Side-chain edits to a nanobody modelled against a DUF2007 protein

The target was a DUF2007 domain-containing protein from Flavobacteriaceae, with the sequence: MIDSEKYTKIYSGTQVTVILLKGLLEEAYIPYIEKNEQNSGVIAGFVGGTESTIALSVLGRDLDKAKGIVAEYENGIAKN

The starting nanobody, numbered sequentially along its chain, was: QVQLVESGGGLVQPGGSLRLSCAASGSISSNFLVGWYRQAPGEQRESVASMTRRGYTAYADSVKGRFTISRDNAKNTVALQMNSLKPEDTAVYYCHALPYSNGRLRHYWGQGTQVTVSS

The predicted pose of the binder on its target:
């Protein structure tokens, strides 16, 4: 069930992609939050080349449009 | 119609530097979202660096501190300065532009430029 006032995750990935998606959400006037999802818990103490993972979330009322934007971005990357 | 053309690739020794350039032609406005991607043989294409319309930048952890993305809006070009190159940086590098307006996202890709880091 989608709560229009609750933030829902729409994307999780690297900062390089997240910063572009944030720009696209801003152009669409969609508020978002971001959270660093660095592997925690069992992987505590892990070091080395793991990319940081960042989650983007939008309000439930914006979910369909924001997921559409993410899909358009991902489709353009995959189709090259 | 927009075209992107990469240049500046080549063969360089480890520890060396290269500067890639991406020239955009056609009716693309300044202040577009842009990224650099690379692909090594047998691997998936990976994002390397991105720049937002306002000039905020982000880099893959593997290149952070060594690569710098920049933009010259007067020339409609984007550059990737690559320092302290390693053999692992060997790949074809692609310029990617994402103009977004009126609810439409467009993708433009260059043909790529080869970067080879070898002794």
């Amino acid at each position: 069930m989608i709560d229009s006032e609750k933030y829902t995750k729409i994307y999780s990935g690297t900062q390089v992609t997240v910063i572009l998606l944030k720009g696209l959400l801003e152009e669409a006037y969609i508020p978002y939050i971001e959270k660093n999802e660095q592997n925690s818990g069992v992987i505590a103490g892990f070091v080395g080349g793991t990319e940081s993972t960042i989650a983007l979330s939008v309000l439930g009322r914006d979910l369909d449009k924001a997921k559409g934007i993410v899909a358009e971005y991902e489709n353009g990357i995959a189709k090259n | 119609q927009v075209q992107l053309v990469e240049s500046g690739g080549g063969l360089v020794q480890p520890g060396g530097s290269l500067r890639l350039s991406c020239a955009a032609s056609g009716s693309i406005s300044s202040n577009f979202l842009v990224g650099w991607y690379r692909q090594a043989p047998g691997e998936q294409r990976e994002s390397v660096a991105s720049m937002t319309r306002r000039g905020y930048t982000a880099y893959a952890d593997s290149v952070k501190g060594r690569f710098t993305i920049s933009r010259d809006n007067a020339k409609n070009t984007v550059a990737l300065q690559m320092n302290s190159l390693k053999p692992e940086d060997t790949a074809v590098y692609y310029c990617h532009a994402l103009p977004y307006s009126n609810g439409r996202l467009r993708h433009y890709w260059g043909q790529g430029t080869q970067v080879t880091v070898s002794s």

All structures and outcomes here were computed, so statements about binding describe the predicted quality of an interface and rest on no experiment.

The first mutant, A58F/Y100F/N102D, was predicted to diminish binding greatly relative to the starting design, the initial baseline. Binder A58 had rested against target Q15 and I19, and binder Y100 against target L24 and E27, while N102 had no stable partner. The mutant could not be placed reliably on the target. A phenyl ring may have been too large for the space at position 58, although that edit was not isolated.

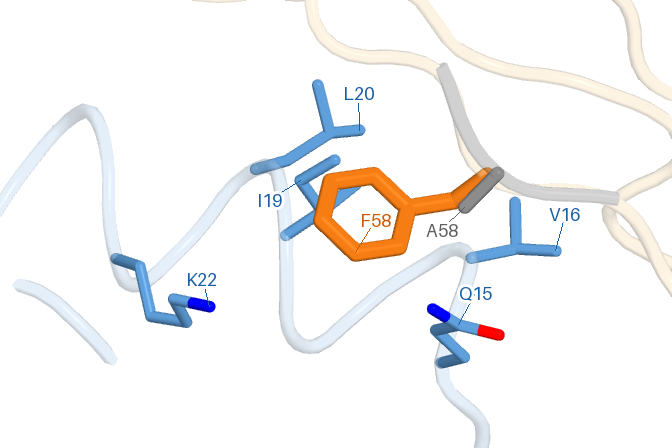
A58F is laid onto the baseline pose beside target Q15, V16, I19, L20 and K22, with the old side chain gray, the new one orange and target residues blue. Here and below, any dashes link polar atoms that lie close in one sampled model; a bond that most other predictions lack is treated as absent in the text.

With V34Y/S50L/A58H/L105Y, the modelled interface deteriorated. In the baseline, S50 in CDR2 formed a hydrogen bond to the backbone of target V16 and lay against V16, I19 and L20. Binder L105 in CDR3 covered target L24, E72 and Y73, and binder V34 only grazed target L20. Every edit added bulk, so crowding was a plausible cause, but no dependable pose emerged to confirm it.

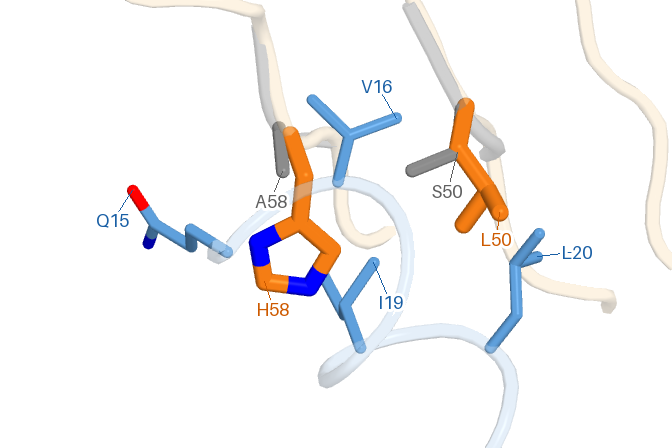
A58H and S50L are laid onto the baseline pose near target Q15, V16, I19 and L20.

S50T/T52P/L105P/H107Y was predicted to be severely damaging. Binder T52 had contacted target I19, and binder H107 had hydrogen-bonded to the backbone of target E72 while lying against Y73 and G76. The new contacts could not be assigned. Proline restricts the backbone and lacks an amide hydrogen, so its introduction into both CDR2 and CDR3 may have distorted these loops.

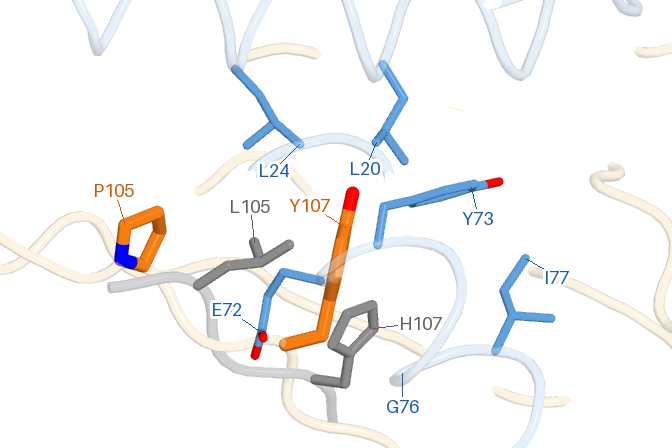
H107Y and L105P are shown with target L24, E72, Y73 and G76.

The modelled interface deteriorated sharply with S50F/M51L/H96E/H107M. Binder H96 had leaned on target I77, whereas M51 had scarcely reached target L20. No convincing complex was obtained. An acid beside the nonpolar I77, a large ring at binder position 50 and the loss of the H107 imidazole were all possible causes.

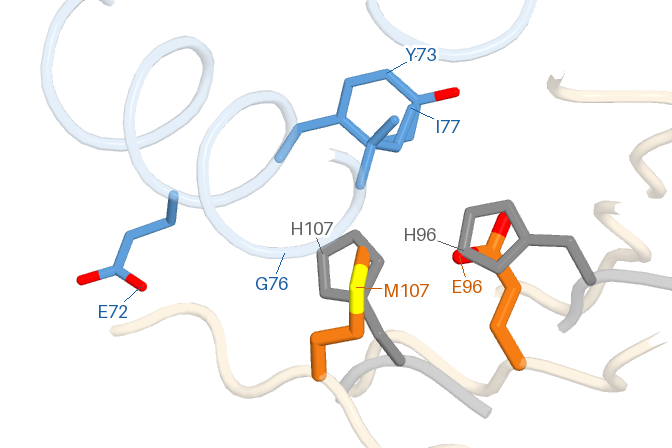
H107M and H96E are shown with target E72, Y73, G76 and I77.

The single edit S50W was predicted to diminish binding greatly. Serine had fitted closely against target V16, I19 and L20, and its replacement by tryptophan was enough to leave the nanobody without a well-defined pose. This suggested that the target helix passed too close to position 50 to admit an indole ring.

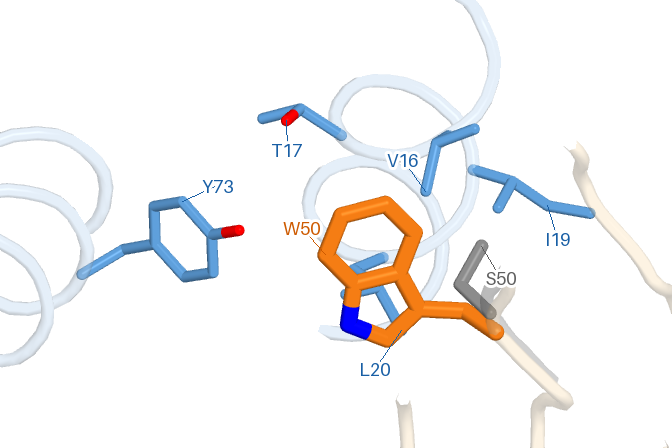
S50W is laid onto the baseline pose near target V16, T17, I19 and L20.

N31L/Y56R/T57I/Y100F was predicted to be damaging. Of the binder residues replaced, only Y100 had been substantially engaged, with target L24 and E27. Binder Y56 and T57 had merely brushed target I19, and N31 had made no lasting contact. The mutant's placement was uncertain, and the old contacts did not explain the loss.

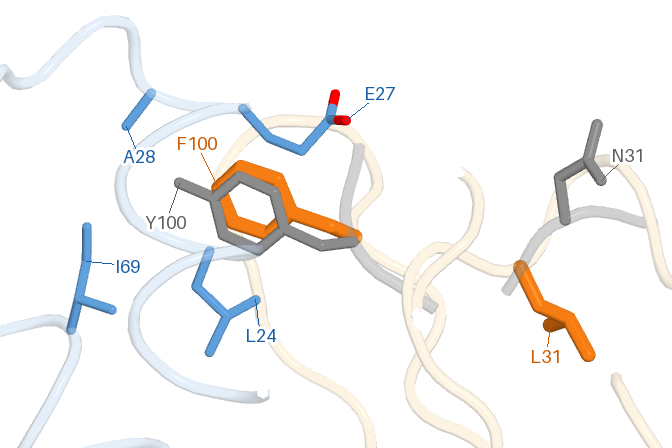
Y100F and N31L are shown with target L24, E27, A28 and I69.

L33A/R54K/Y56R was predicted to boost binding and became the baseline. Binder position 54 lost its salt bridge to target E26, but the new R56 took over that partner and also lay against target I19, at the price of approaching the positively charged K22. Arginine plausibly suited the site because its aliphatic stem can cover a nonpolar residue while its tip reaches an acid. Binder L33 had contacted target L20 and L24, whereas alanine only skimmed L20, and elsewhere binder L105 gained a backbone hydrogen bond to target E72. No single edit could be credited.

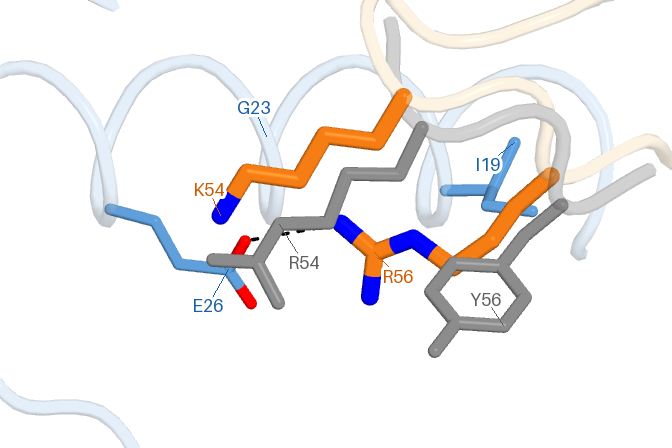
Y56R and R54K are shown with target I19, G23 and E26.

Against this baseline, S50D/A58L/Y59E/Y100W was predicted to be severely damaging. Binder Y100 had been nestled among target L24, E27, A28 and I69, while binder S50, A58 and, marginally, Y59 faced the stretch from target Q15 to L20. The mutant gave no trustworthy pose. Burying acids against that largely nonpolar stretch would be costly, and the larger residues at 58 and 100 may also have fitted poorly.

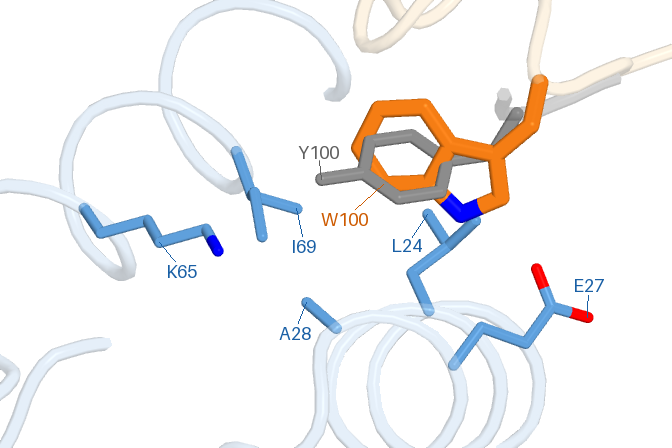
Y100W is shown with target L24, E27, A28, K65 and I69.

L105F was predicted to be tolerated, with no clear gain, and was not carried forward. Phenylalanine kept the leucine's contacts with target L24, E72 and Y73 and reached I69, but the backbone hydrogen bond to E72 disappeared. Binder L98 also met target L24, and binder W109 bonded to the backbone of target G76. The site apparently had room for a larger hydrophobic residue without rewarding it.

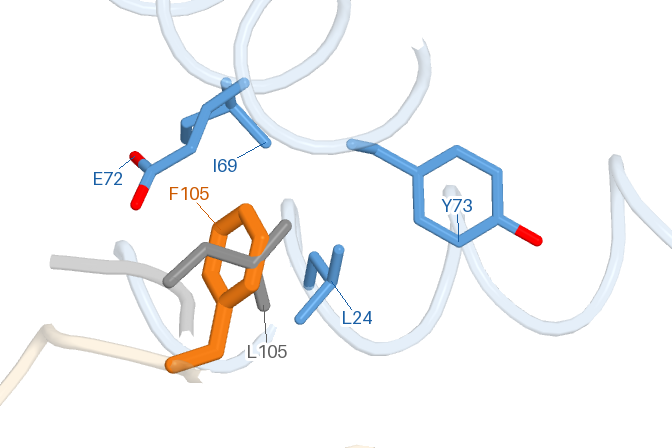
L105F is shown with target L24, I69, E72 and Y73.

The modelled interface improved with K54R/T57I/P99D/Y100F, and all four edits entered the baseline. Binder F100 stayed against target L24 and E27 but gave up the tyrosine's contacts with A28 and I69. Positions 54 and 99 had no consistent partner before or after, and position 57 still only grazed target I19. Elsewhere, binder W109 gained a hydrogen bond to the backbone of target G76, and binder R45 lost its contact with target N80. These small shifts did not readily explain the improvement.

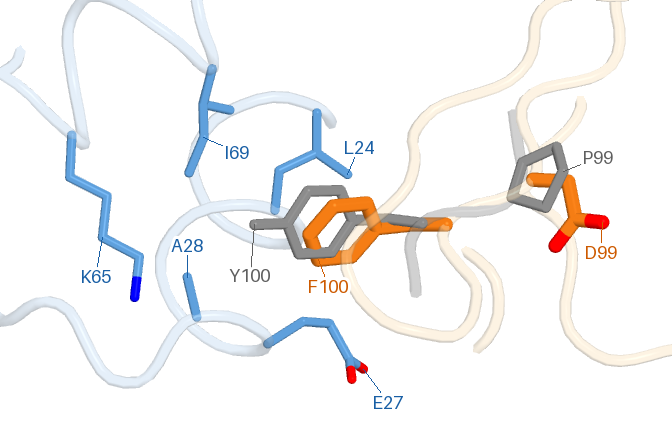
Y100F and P99D are shown with target L24, E27, A28, K65 and I69.

F32Y/R56D/D99P/H107F was predicted to diminish binding. Binder F107 preserved the histidine's packing against target Y73, G76 and I77 but could not reproduce its hydrogen bonds to the backbone of E72 and Y73, a likely contributor to the loss. Binder R56 showed only its proximity to target K22 in this baseline's model, and aspartate removed that like-charge pairing while hardly reaching I19. Binder positions 32 and 99 remained without regular contacts.

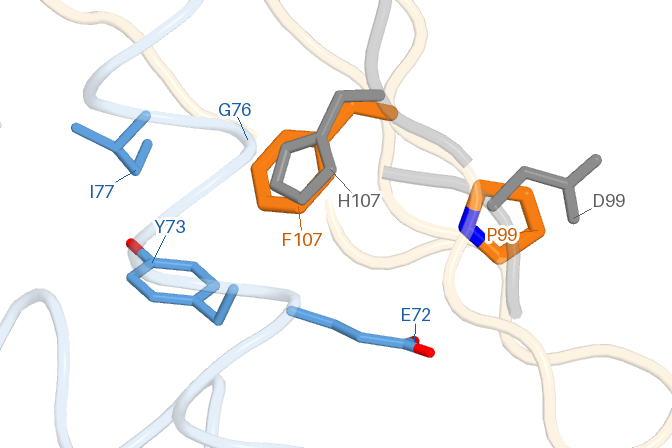
H107F and D99P are shown with target E72, Y73, G76 and I77.

N31L alone was predicted to be advantageous and was adopted into the baseline. Neither asparagine nor leucine engaged the target steadily, but the neighbouring binder residue F32 now settled against target L20, G23 and L24. The edit therefore seemed to act indirectly, perhaps by shifting CDR1 so that the ring could lie over the glycine, where the helix has no projecting side chain. Its earlier presence in an unfavourable combination, on a different baseline, showed how little a grouped result can say about each member.

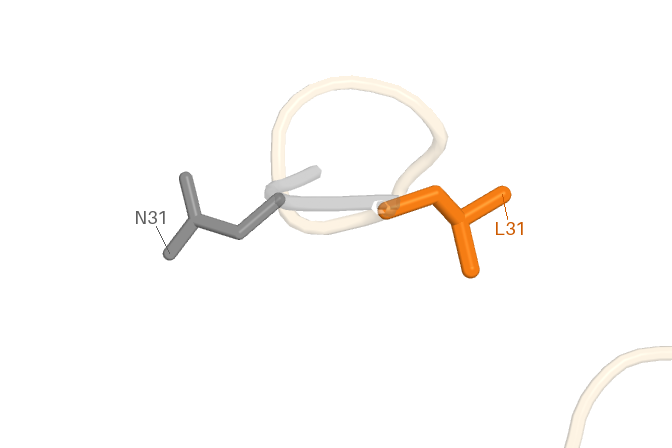
N31L is shown with no target residue close enough to be drawn.

N102R left the modelled interface essentially unchanged and was not retained. Neither side chain found a lasting partner on the target, so the added positive charge presumably remained in solvent.

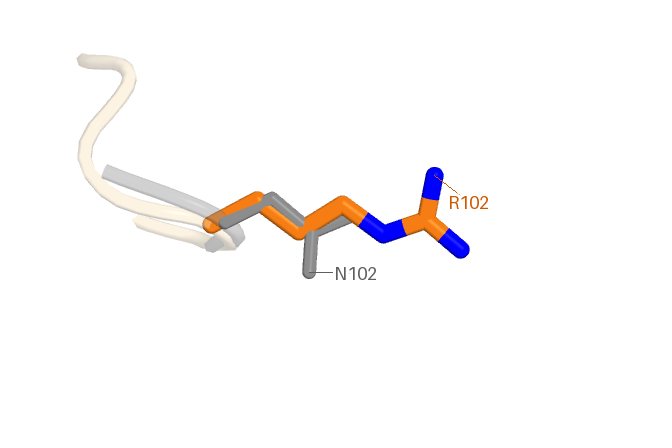
N102R is shown with no target residue within drawing range.

S50V was predicted to be tolerated, and the baseline kept its serine. Valine lost the hydrogen bond to the backbone of target V16 but packed against that residue as well as L20. Binder T52 parted from target I19, while binder F100 reached target A28 and binder L105 gained a backbone hydrogen bond to target E72. Set beside S50W, this result suggested that compact size mattered more at position 50 than the hydroxyl group.

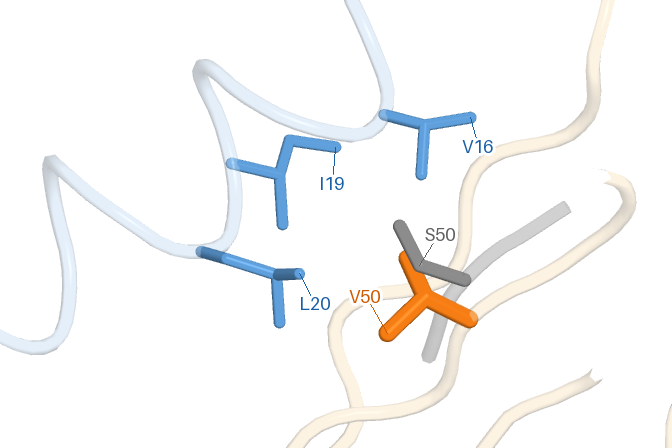
S50V is shown with target V16, I19 and L20.

R54K/R56D/N102R/R106V made little difference to predicted binding, and the baseline stood. Binder D56 lost the arginine's salt bridge to target E26 and most of its contact with I19, but also avoided the like-charge approach to K22. Binder K54 meanwhile formed its own salt bridge to E26, which may have compensated. Positions 102 and 106 stayed unengaged, and binder L98 lost contact with target L20. The target's acid could evidently be reached from either CDR2 position.

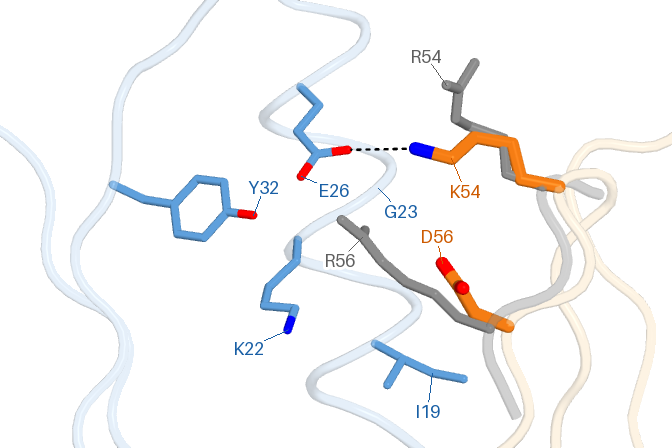
R56D and R54K are shown with target I19, K22, G23 and E26.

With F32P/R56S/H107K, the modelled interface deteriorated severely. The edits removed the ring that covered target L20, G23, L24 and E27, the arginine paired with target E26, and the histidine bonded to the backbone of target E72 and Y73. No reliable arrangement of the two proteins remained, probably because several parts of the interface were disturbed together.

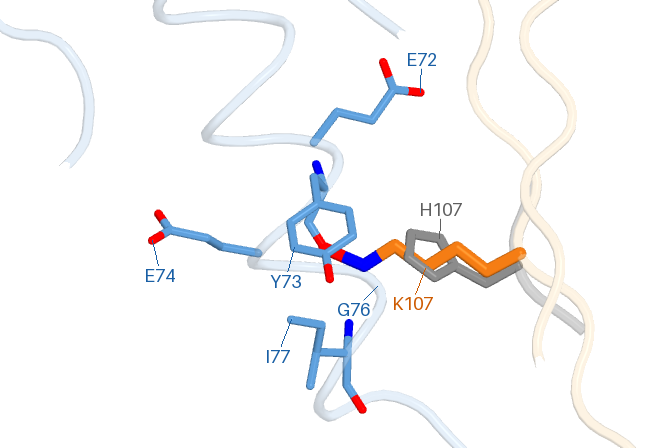
H107K is shown with target E72, Y73, E74, G76 and I77.

F32Y alone was predicted to be neutral and was not kept. Tyrosine preserved the ring's contacts with target L20, G23, L24 and E27 and added hydrogen bonds to the backbone of L20 and L24. Binder R56 also came to rest on target K22, and binder L105 gained a backbone hydrogen bond to target E72. The new bonds may have only repaid the cost of taking a hydroxyl group out of water.

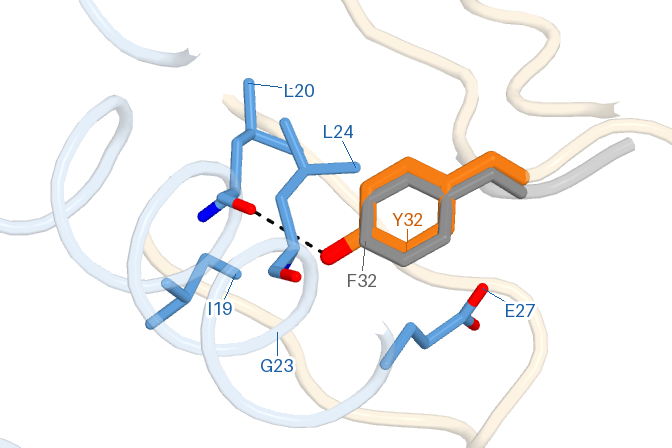
F32Y is shown with target I19, L20, G23, L24 and E27.

F32L/I57L/A58S/H107Y was predicted to diminish binding greatly. Binder A58 had fitted against target Q15, V16 and I19, whereas I57 had been peripheral. The mutant could not be positioned with confidence. Possible causes included the missing aromatic ring at 32, the added polarity at 58, and a tyrosine at 107 too long to make the histidine's hydrogen bonds.

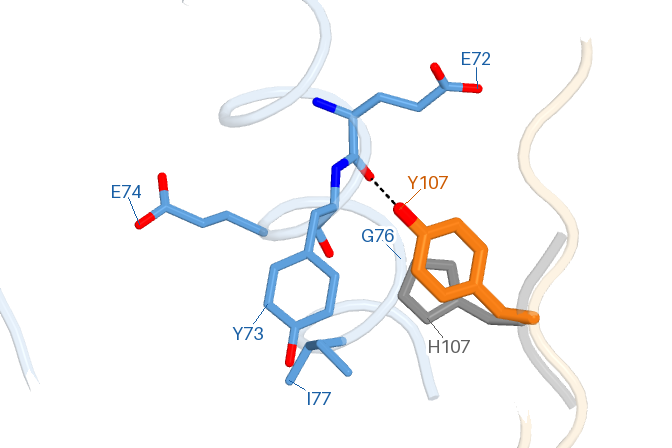
H107Y is shown with target E72, Y73, E74, G76 and I77.

F32Y/R56D/H107F was predicted to be damaging. Binder Y32 made the same contacts as in the single mutant. Binder D56 lost the salt bridge to target E26, this time without a replacement, and F107 still lay against target Y73, G76 and I77 but lacked the hydrogen bonds to the backbone. Binder H96 also left target I77, although binder S50 gained contact with target I19 and binder L105 a backbone hydrogen bond to target E72. Since F32Y alone had been neutral, the loss probably arose at position 56, position 107 or both.

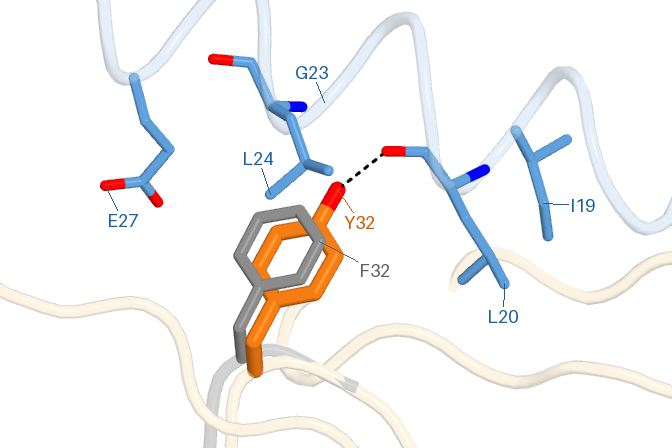
F32Y is shown within the triple mutant, beside target I19, L20, G23, L24 and E27.

The best design overall was the baseline established by N31L. It carried N31L/L33A/Y56R/T57I/P99D/Y100F, position 54 having returned to arginine. Its predicted interface was far better than that of the starting nanobody, although modelled with only moderate confidence. Its sequence was: QVQLVESGGGLVQPGGSLRLSCAASGSISSLFAVGWYRQAPGEQRESVASMTRRGRIAYADSVKGRFTISRDNAKNTVALQMNSLKPEDTAVYYCHALDFSNGRLRHYWGQGTQVTVSS

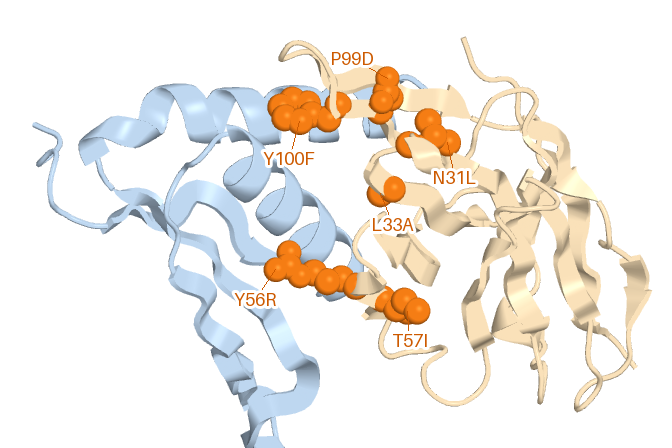
The final complex is shown with the target pale blue, the binder pale orange and the side chains that differ from the start as orange spheres.

Taken together, the predictions favoured a binder that covered the nonpolar faces of two helical stretches of the target and placed polar groups at their edges. Along target Q15 to E27, they favoured aromatic rings at binder positions 32 and 100, with phenylalanine and tyrosine about equal at 32, and leucine at 31 as apparent indirect support. Compact residues suited the surface around target V16, I19 and L20: serine or valine at binder position 50, alongside the retained S47, T52 and A58. The better designs generally also offered target E26 a basic partner from CDR2, either arginine at 56 or lysine at 54.

Along target E72 to N80, the predictions favoured leucine or phenylalanine at binder position 105 and histidine at 107, which combined ring packing with hydrogen bonds to the target backbone. Binder H96 and L98 and the framework residues Y37, R45 and W109 completed this surface, though their individual importance was not tested. Every mutant that replaced H107 fared worse, albeit always in company with other edits. The clearest feature to avoid was a bulky residue at position 50, and the grouped edits argued more tentatively against enlarging position 58, putting prolines at contact positions and setting acids against nonpolar patches. Additional contacts or hydrogen bonds did not in themselves ensure better predicted binding.